# A nanobody against a clostridial GGDEF domain protein

The target, a GGDEF domain-containing protein from Clostridium: MNYKELGKERLIEIIEEKEKLIEEFKSLKIKLQYNACMDDVTGVLNRIAGLEILEKTILESARQEENFIICFADIDDFKKVNDVVGHIEGDKILEEVGSILRANIRKTDTVFRIGGDEFIIIFPDTTLQVAKTICSRVCMDIYELKEMYNSNYKIGLSCGLSQYNFNSKISASELIRMADEGMYANKRGKR

The starting nanobody: EVQVVESGGGLVQPGGSLRLSCAASGFTLNSSTYVGGWYRQAPGNQHERVAIILTSGVTLYPDSVKGRFTISRDNAKNTGYLQMNSLKSEDTAVYYCAAASGLLGATVYWGQGTQVTVSS

Computed backbone of the complex, before any changes:
């Protein structure tokens, strides 16, 4: 299109059309990025997006010299529940757990699904005590949901926390392993 | 003797609104008792949870009613509410409320139900 040959009124129309198209593309870009990053069962971030944010949080922690906390969370007896109620009902449980997780974290926090019934919460620039409070509230909500929903199976949430010290240079994988070990310690005796 | 009583059901046109109430009584004084959930059952169907409110204040809704139904409660009165807007013929059912204390291991009590009919 040769814009130099168009009248002023036609050029204004073209500019308005392009501005509208730009806004439509911005909206579509946001929607596609959201869909690529989200777990479609639980509505939290997926594994890939969540791990990328964790790596960025480690880098930012080192740069700003600020510690942060992660929580590794696991649905108690989820395999047993799935075996009894089937995959469709298991996915509803996952969706509800995802909703409770999202509702309890702060705008600055991140939650993602790392595995089938496993979640990680990232608490940037946060003390262990604040993270414990948030995680305790999540566990209590899961317990209340179980009591109101159905007594035919028992679900709960087990959590382990680990702190990233900005001077430690540990990897994301090691930080996750530490939180996972704490979670298993809290699970001991539930067998 | 704990009693849970629903009210506010009735006949409504599609697109209309109803507000259900659930009164819980007979609990020992008011430490943690709350109305926490609403369920419905249409003839020939399994019951469906349509709203829950947790002690924390977190609310959950299935996709079938999300954006149309709102659960709330007044803890001082041991009363729960379900505001139902934009009602559809599919919402026709008997609605039940559930009440519990927020304490671990609390018993959940169910009402006898209130009929909601959305006639087209």
């Amino acid at each position: 299109m040769n814009y130099k040959e168009l009248g002023k009124e036609r050029l204004i129309e073209i500019i308005e059309e392009k501005e509208k198209l730009i806004e439509e593309f911005k909206s579509l870009k946001i929607k596609l990025q959201y869909n690529a990053c989200m777990d479609d069962v639980t509505g939290v971030l997926n594994r890939i997006a969540g791990l990328e944010i964790l790596e960025k949080t480690i880098l930012e922690s080192a740069r700003q010299e600020e510690n942060f906390i992660i929580c590794f969370a696991d649905i108690d007896d989820f395999k047993k529940v799935n075996d009894v109620v089937g995959h469709i009902e298991g996915d509803k449980i996952l969706e509800e757990v995802g909703s409770i997780l999202r509702a309890n974290i702060r705008k600055t926090d991140t939650v993602f699904r790392i595995g089938g019934d496993e979640f990680i919460i990232i608490f940037p620039d946060t003390t262990l005590q604040v993270a414990k409070t948030i995680c305790s509230r999540v566990c209590m909500d899961i317990y209340e949901l179980k009591e109101m929903y159905n007594s035919n199976y028992k679900i709960g949430l087990s959590c382990g926390l680990s702190q990233y010290n900005f001077n430690s240079k540990i990897s994301a994988s090691e930080l996750i392993r530490m939180a996972d070990e704490g979670m298993y310690a809290n699970k001991r005796g539930k067998r | 003797e704990v009693q849970v009583v629903e009210s506010g059901g009735g006949l409504v046109q599609p697109g209309g609104s109803l507000r259900l109430s659930c009164a819980a009584s007979g609990f020992t004084l008011n430490s943690s008792t709350y109305v926490g959930g609403w369920y419905r059952q249409a003839p020939g169907n399994q019951h469906e949870r349509v709203a829950i409110i947790l002690t924390s204040g977190v609310t959950l809704y299935p996709d079938s009613v999300k954006g149309r139904f709102t659960i709330s409660r007044d803890n001082a009165k041991n009363t729960g509410y379900l505001q139902m807007n934009s009602l559809k013929s599919e919402d026709t059912a008997v609605y039940y409320c559930a009440a519990a204390s927020g304490l671990l291991g609390a018993t959940v009590y169910w009402g006898q139900g209130t009929q909601v009919t959305v006639s087209s």

The site was a helical surface on which the target's hydrophobic I100, L145 and M148 lay among the acidic E95, E96, D141 and E144. The nanobody's CDR2 covered target I100, D141 and E144, while CDR3 met Y143 and M148. From the framework, Y39 hydrogen-bonded to the backbone of target M148, and R49 formed a salt bridge with target E96.

All structures and outcomes here came from prediction, and none was confirmed by experiment. Residues are numbered sequentially along each chain, without an antibody scheme, and every mutation is in the nanobody.

## CDR2 and the surroundings of target M148

Step 1 combined T55->N in CDR2 with A98->M in CDR3, and predicted affinity was lower than for the starting design. T55 had hydrogen-bonded to target E144 through both backbone and side chain, while A98 had only grazed target M148. The variant had no reliable pose, so its contacts could not be read and neither mutation could be singled out.

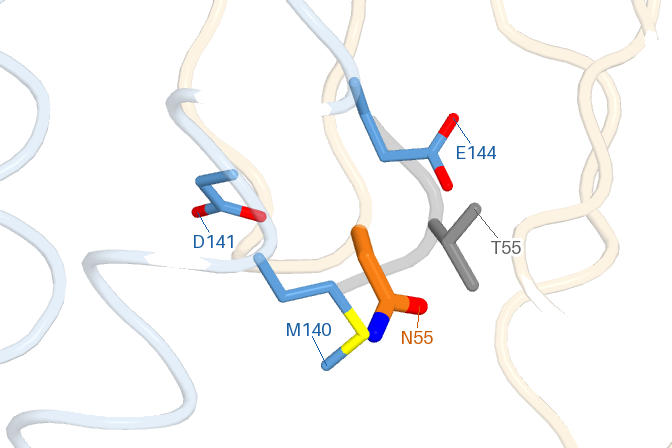
T55->N beside target M140, D141 and E144, with the old side chain in gray, the new one in orange and target residues in blue. Here and below, any dashes link polar atoms that lie close in one sampled model; the text follows the consensus of the predictions, so the two can differ.

Step 2, G36->P in CDR1, gave a poorer predicted binder. The glycine had made marginal contact with target M148, and the proline variant could not be placed with confidence. Proline restricts the backbone and removes an amide hydrogen, so it may have disturbed the local fold.

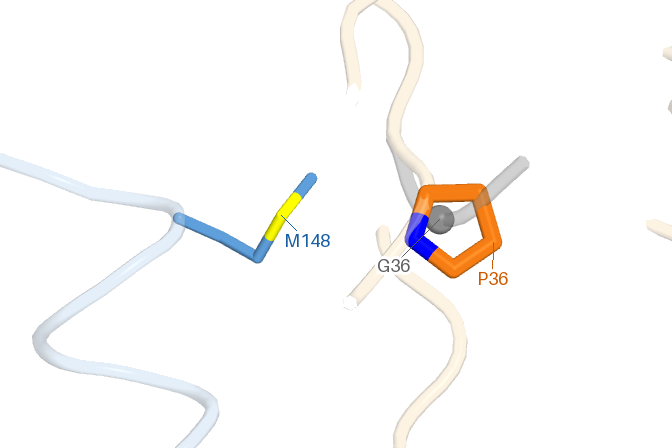
G36->P near target M148, with the variant laid onto the parent's pose.

In step 3, S56->T in CDR2 lowered predicted affinity. The serine had hydrogen-bonded to target D141 and rested against R137. Threonine keeps the hydroxyl but adds a methyl group, which perhaps did not fit, although the modelled complex was too uncertain to show this.

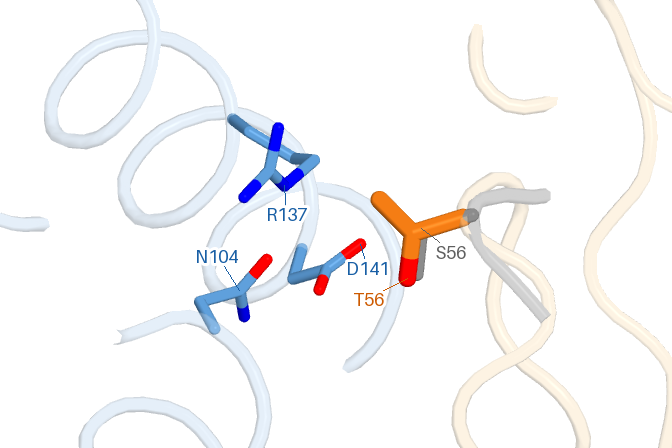
S56->T superimposed on the parent's pose, near target N104, R137 and D141.

Step 4 paired L54->M with S56->Q in CDR2, and the variant was a poorer predicted binder. L54 had lain against target I100, D141 and E144, beside the serine's hydrogen bond. Both replacements are longer and more flexible, which may suit a close-fitting loop badly, but no dependable pose emerged. The starting design remained the parent.

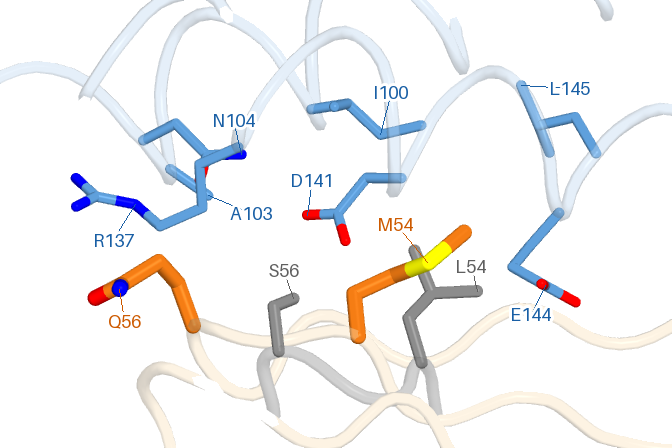
L54->M and S56->Q among target I100, A103, N104, R137, D141, E144 and L145.

## The loops around target E144

Step 5 introduced G102->R in CDR3, and predicted affinity was higher. Where glycine had scarcely reached target E144, arginine formed a salt bridge with it, a natural match for this acidic surface. Nanobody K66 also gained a salt bridge to target E95. These pairings apparently outweighed the contacts lost between nanobody S56 and target R137, and between nanobody L104 and G105 and target Y143. R102 was carried forward.

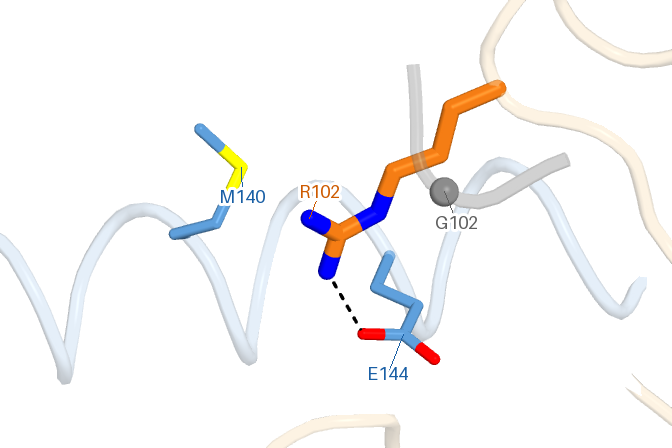
G102->R with target M140 and E144.

Step 6 made T55->S in CDR2 and V108->P in CDR3, yielding a better predicted binder. Serine kept both hydrogen bonds to target E144 while giving up threonine's packing against it, and proline lay against target M148 as valine had. Proline may have stiffened CDR3, but the contacts did not explain the gain, and neither mutation was tested alone. Both passed into the parent.

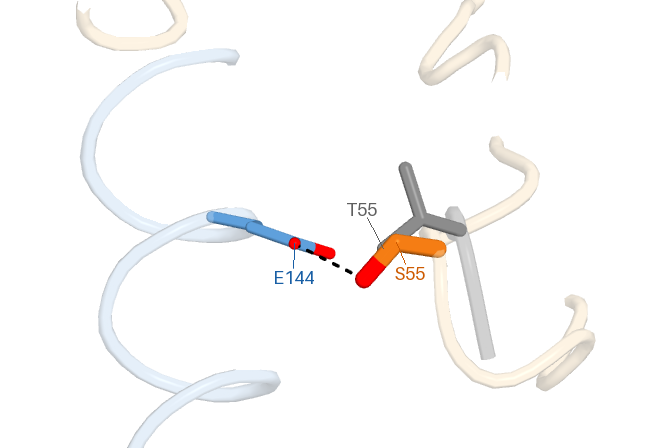
T55->S next to target E144.

## The face over target I100, D141 and M148

Step 7 tried A98->M alone, and predicted affinity fell below the parent's. Methionine packed against target M148, which alanine had hardly reached, and nanobody R49 gained a hydrogen bond to target Y149. However, nanobody Y39 lost its bond to the M148 backbone, and I52 and L60 lost contact with target L145 and E96, respectively. The added bulk seems to have made one contact by displacing others.

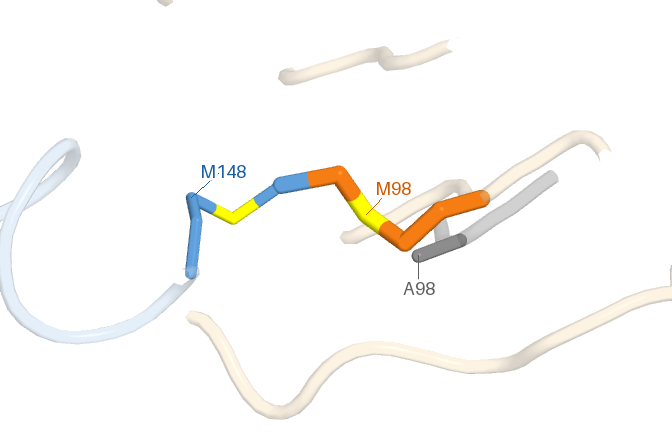
A98->M beside target M148.

With S56->H and A98->W together, step 8 produced a far poorer predicted binder. Rings replaced two small residues, one bonded to target D141 and the other at the edge of target M148. Crowding is plausible at either position, but there was no trustworthy pose in which to check it.

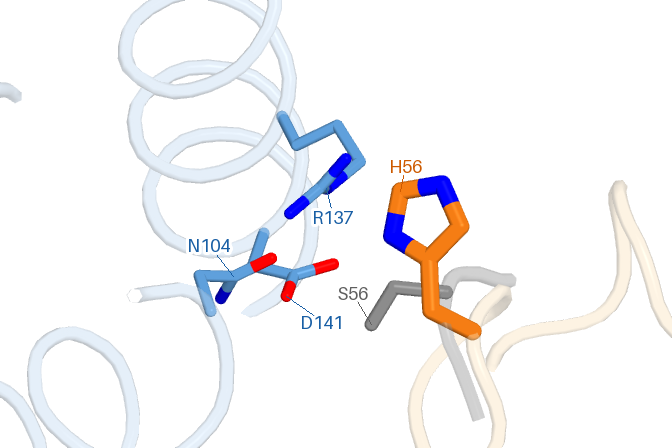
S56->H near target N104, R137 and D141.

Step 9 was I52->F in CDR2, for which predicted affinity was lower. Phenylalanine touched the same target residues as isoleucine, L145 and M148, and nanobody R49 gained a salt bridge with target E89. The ring found no new partner, but nothing in these contacts accounted for the decline.

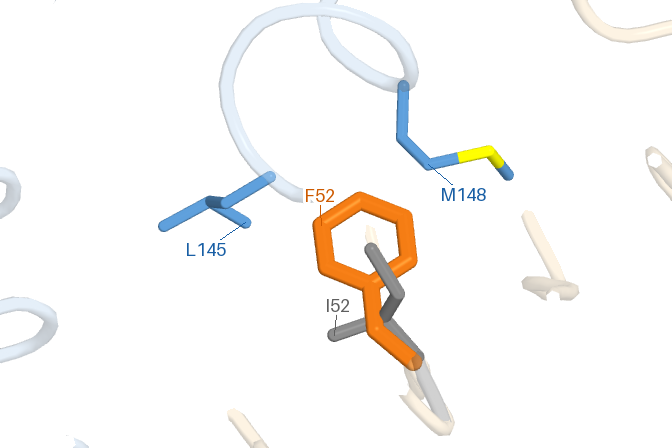
I52->F with target L145 and M148.

After L54->S in step 10, predicted affinity was far lower. Leucine had spanned target I100, D141 and E144, whereas the serine variant had no convincing placement. A small polar side chain probably left I100 and the carbon portions of those acidic side chains uncovered.

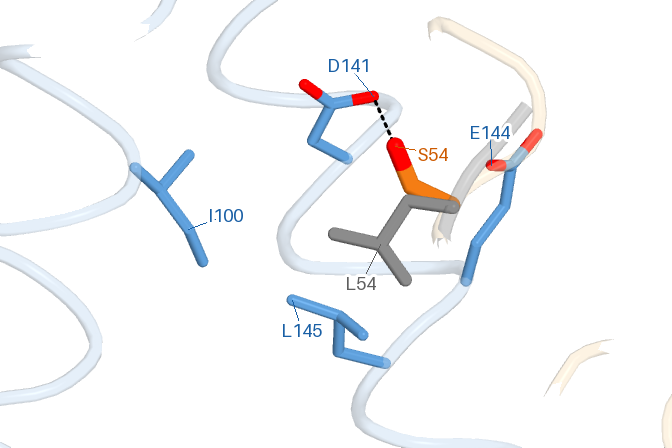
L54->S among target I100, D141, E144 and L145.

Step 11, S56->A, made a much poorer predicted binder. In this parent the serine touched target R137 and hydrogen-bonded to D141, while alanine merely brushed D141 and E144. Nanobody I52 also came away from target L145, and P108 from target M148. Since only a hydroxyl was removed, its hydrogen bond probably mattered, and the earlier threonine result suggested that the shape carrying it mattered too.

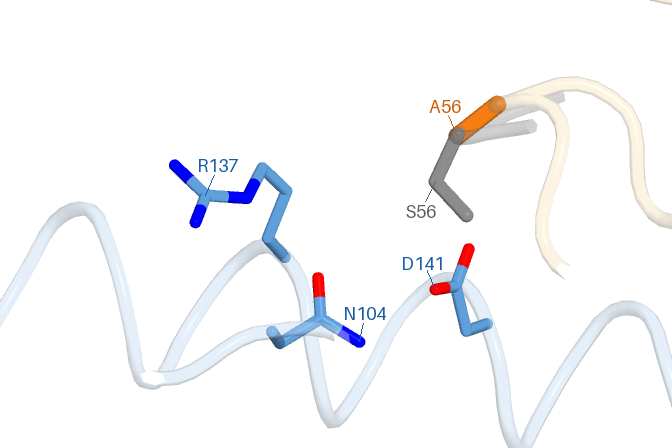
S56->A near target N104, R137 and D141.

## CDR1 and CDR3 along target Y143 to M148

Step 12 combined A98->V and G105->V in CDR3, and predicted affinity dropped. V98 packed against target M148, but V105 had no stable contact in place of glycine's faint one with target Y143, and nanobody I52 lost target L145. This resembled the effect of methionine at position 98, though either valine could have been responsible.

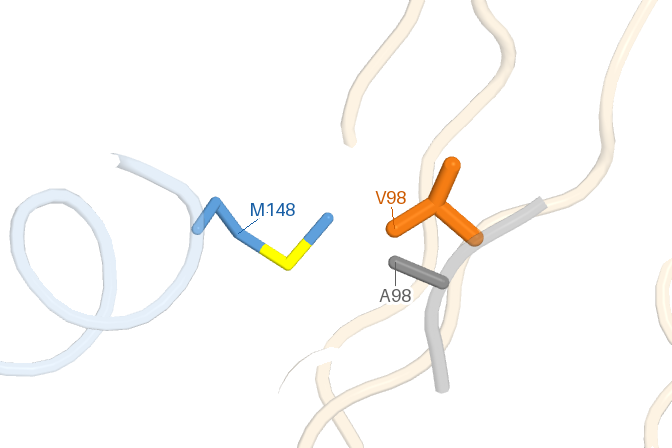
A98->V beside target M148.

In step 13, V35->F in CDR1 gave a better predicted binder. Valine had packed against target E144 and M148, and phenylalanine kept both while extending to E147. Nanobody R49 gained a salt bridge with target E89 and A106 met target Y143, although I52 and L60 lost contact with target L145. The broad ring probably helped by covering more of the helix, and F35 joined the parent.

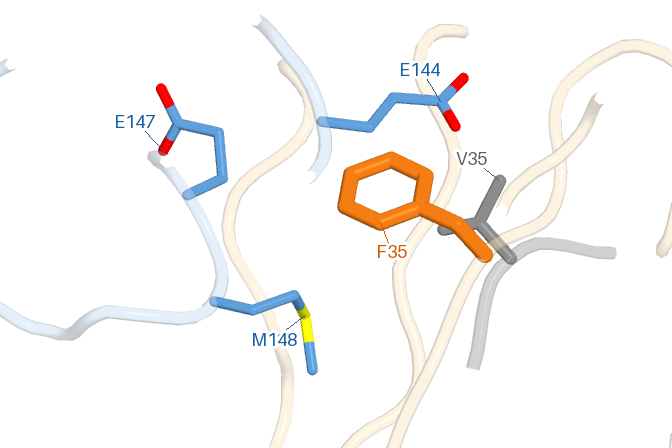
V35->F with target E144, E147 and M148.

Step 14 brought together F35->A and P108->K, and predicted affinity was much lower. Alanine retained only a trace of the ring's contacts. Lysine still packed against target M148 and hydrogen-bonded to its backbone, but lacked proline's contact with target E147. Nanobody Y39 and L60 also stopped packing against target M148 and I100, respectively, and R49 lost its bridge to target E89. A cost for removing the ring would fit step 13, but the lysine's share could not be separated.

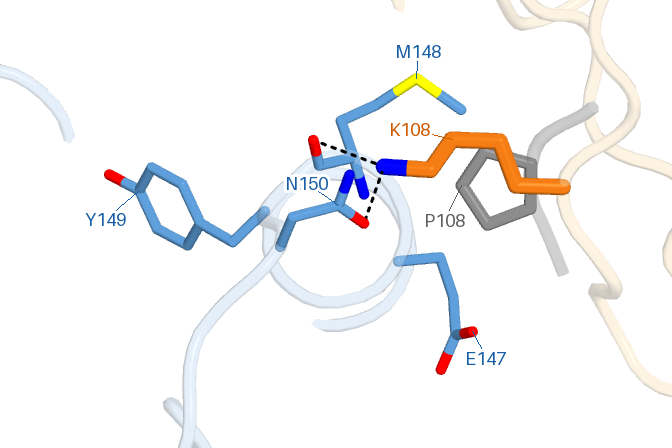
P108->K near target E147, M148, Y149 and N150.

Step 15 paired G37->L in CDR1 with A106->R in CDR3, and the result was a far poorer predicted binder. Leucine pressed against target M148, which glycine had only skimmed, while arginine lay against target Y143 as alanine had. Nanobody Y39 lost both its hydrogen bond and its packing with M148, and R49 exchanged its bridge to target E89 for a hydrogen bond to Y149. Leucine may have crowded out Y39, though neither mutation was isolated.

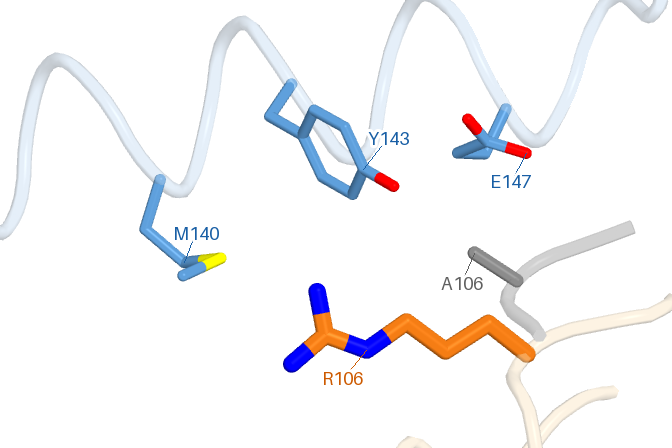
A106->R with target M140, Y143 and E147.

## The interface as a whole

The best design of the series came from step 13 and carried V35->F, T55->S, G102->R and V108->P. Its modelled interface was confident, and its predicted affinity was far higher than that of the starting nanobody.

Its sequence: EVQVVESGGGLVQPGGSLRLSCAASGFTLNSSTYFGGWYRQAPGNQHERVAIILSSGVTLYPDSVKGRFTISRDNAKNTGYLQMNSLKSEDTAVYYCAAASRLLGATPYWGQGTQVTVSS

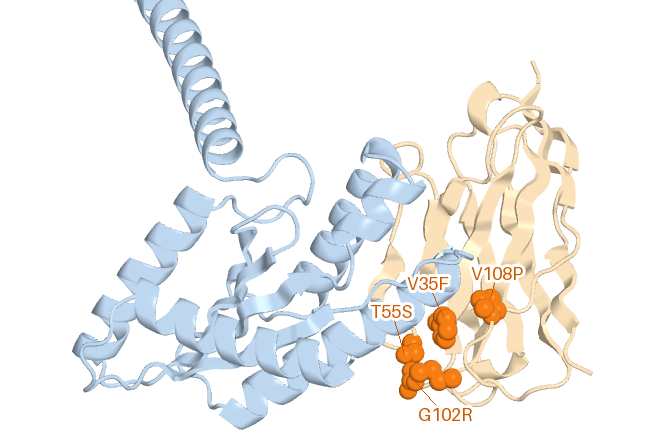
The whole final complex, with the target in pale blue, the nanobody in pale orange and the side chains that differ from the start as orange spheres.

The predictions favor a binder that surrounds target M148 with nonpolar surface and offers polar partners to the nearby acids. Around M148, that means an aromatic ring at nanobody position 35, isoleucine at 52, and Y39 within hydrogen-bonding reach of the target backbone. In CDR2 they favor leucine at 54 over target I100 and serine at 56 for target D141. Arginine at 102 pairs with target E144, and framework R49 with target E89 and E96. Serine at 55, bonded to E144, and proline at 108, against E147 and M148, were favored as a pair.

They disfavor shrinking nanobody L54 to a polar residue, replacing S56 even conservatively, putting proline at 36 or enlarging I52 to a ring. Position 98, and possibly 37, is best kept small, since variants that reached target M148 from there lost contacts elsewhere in the interface.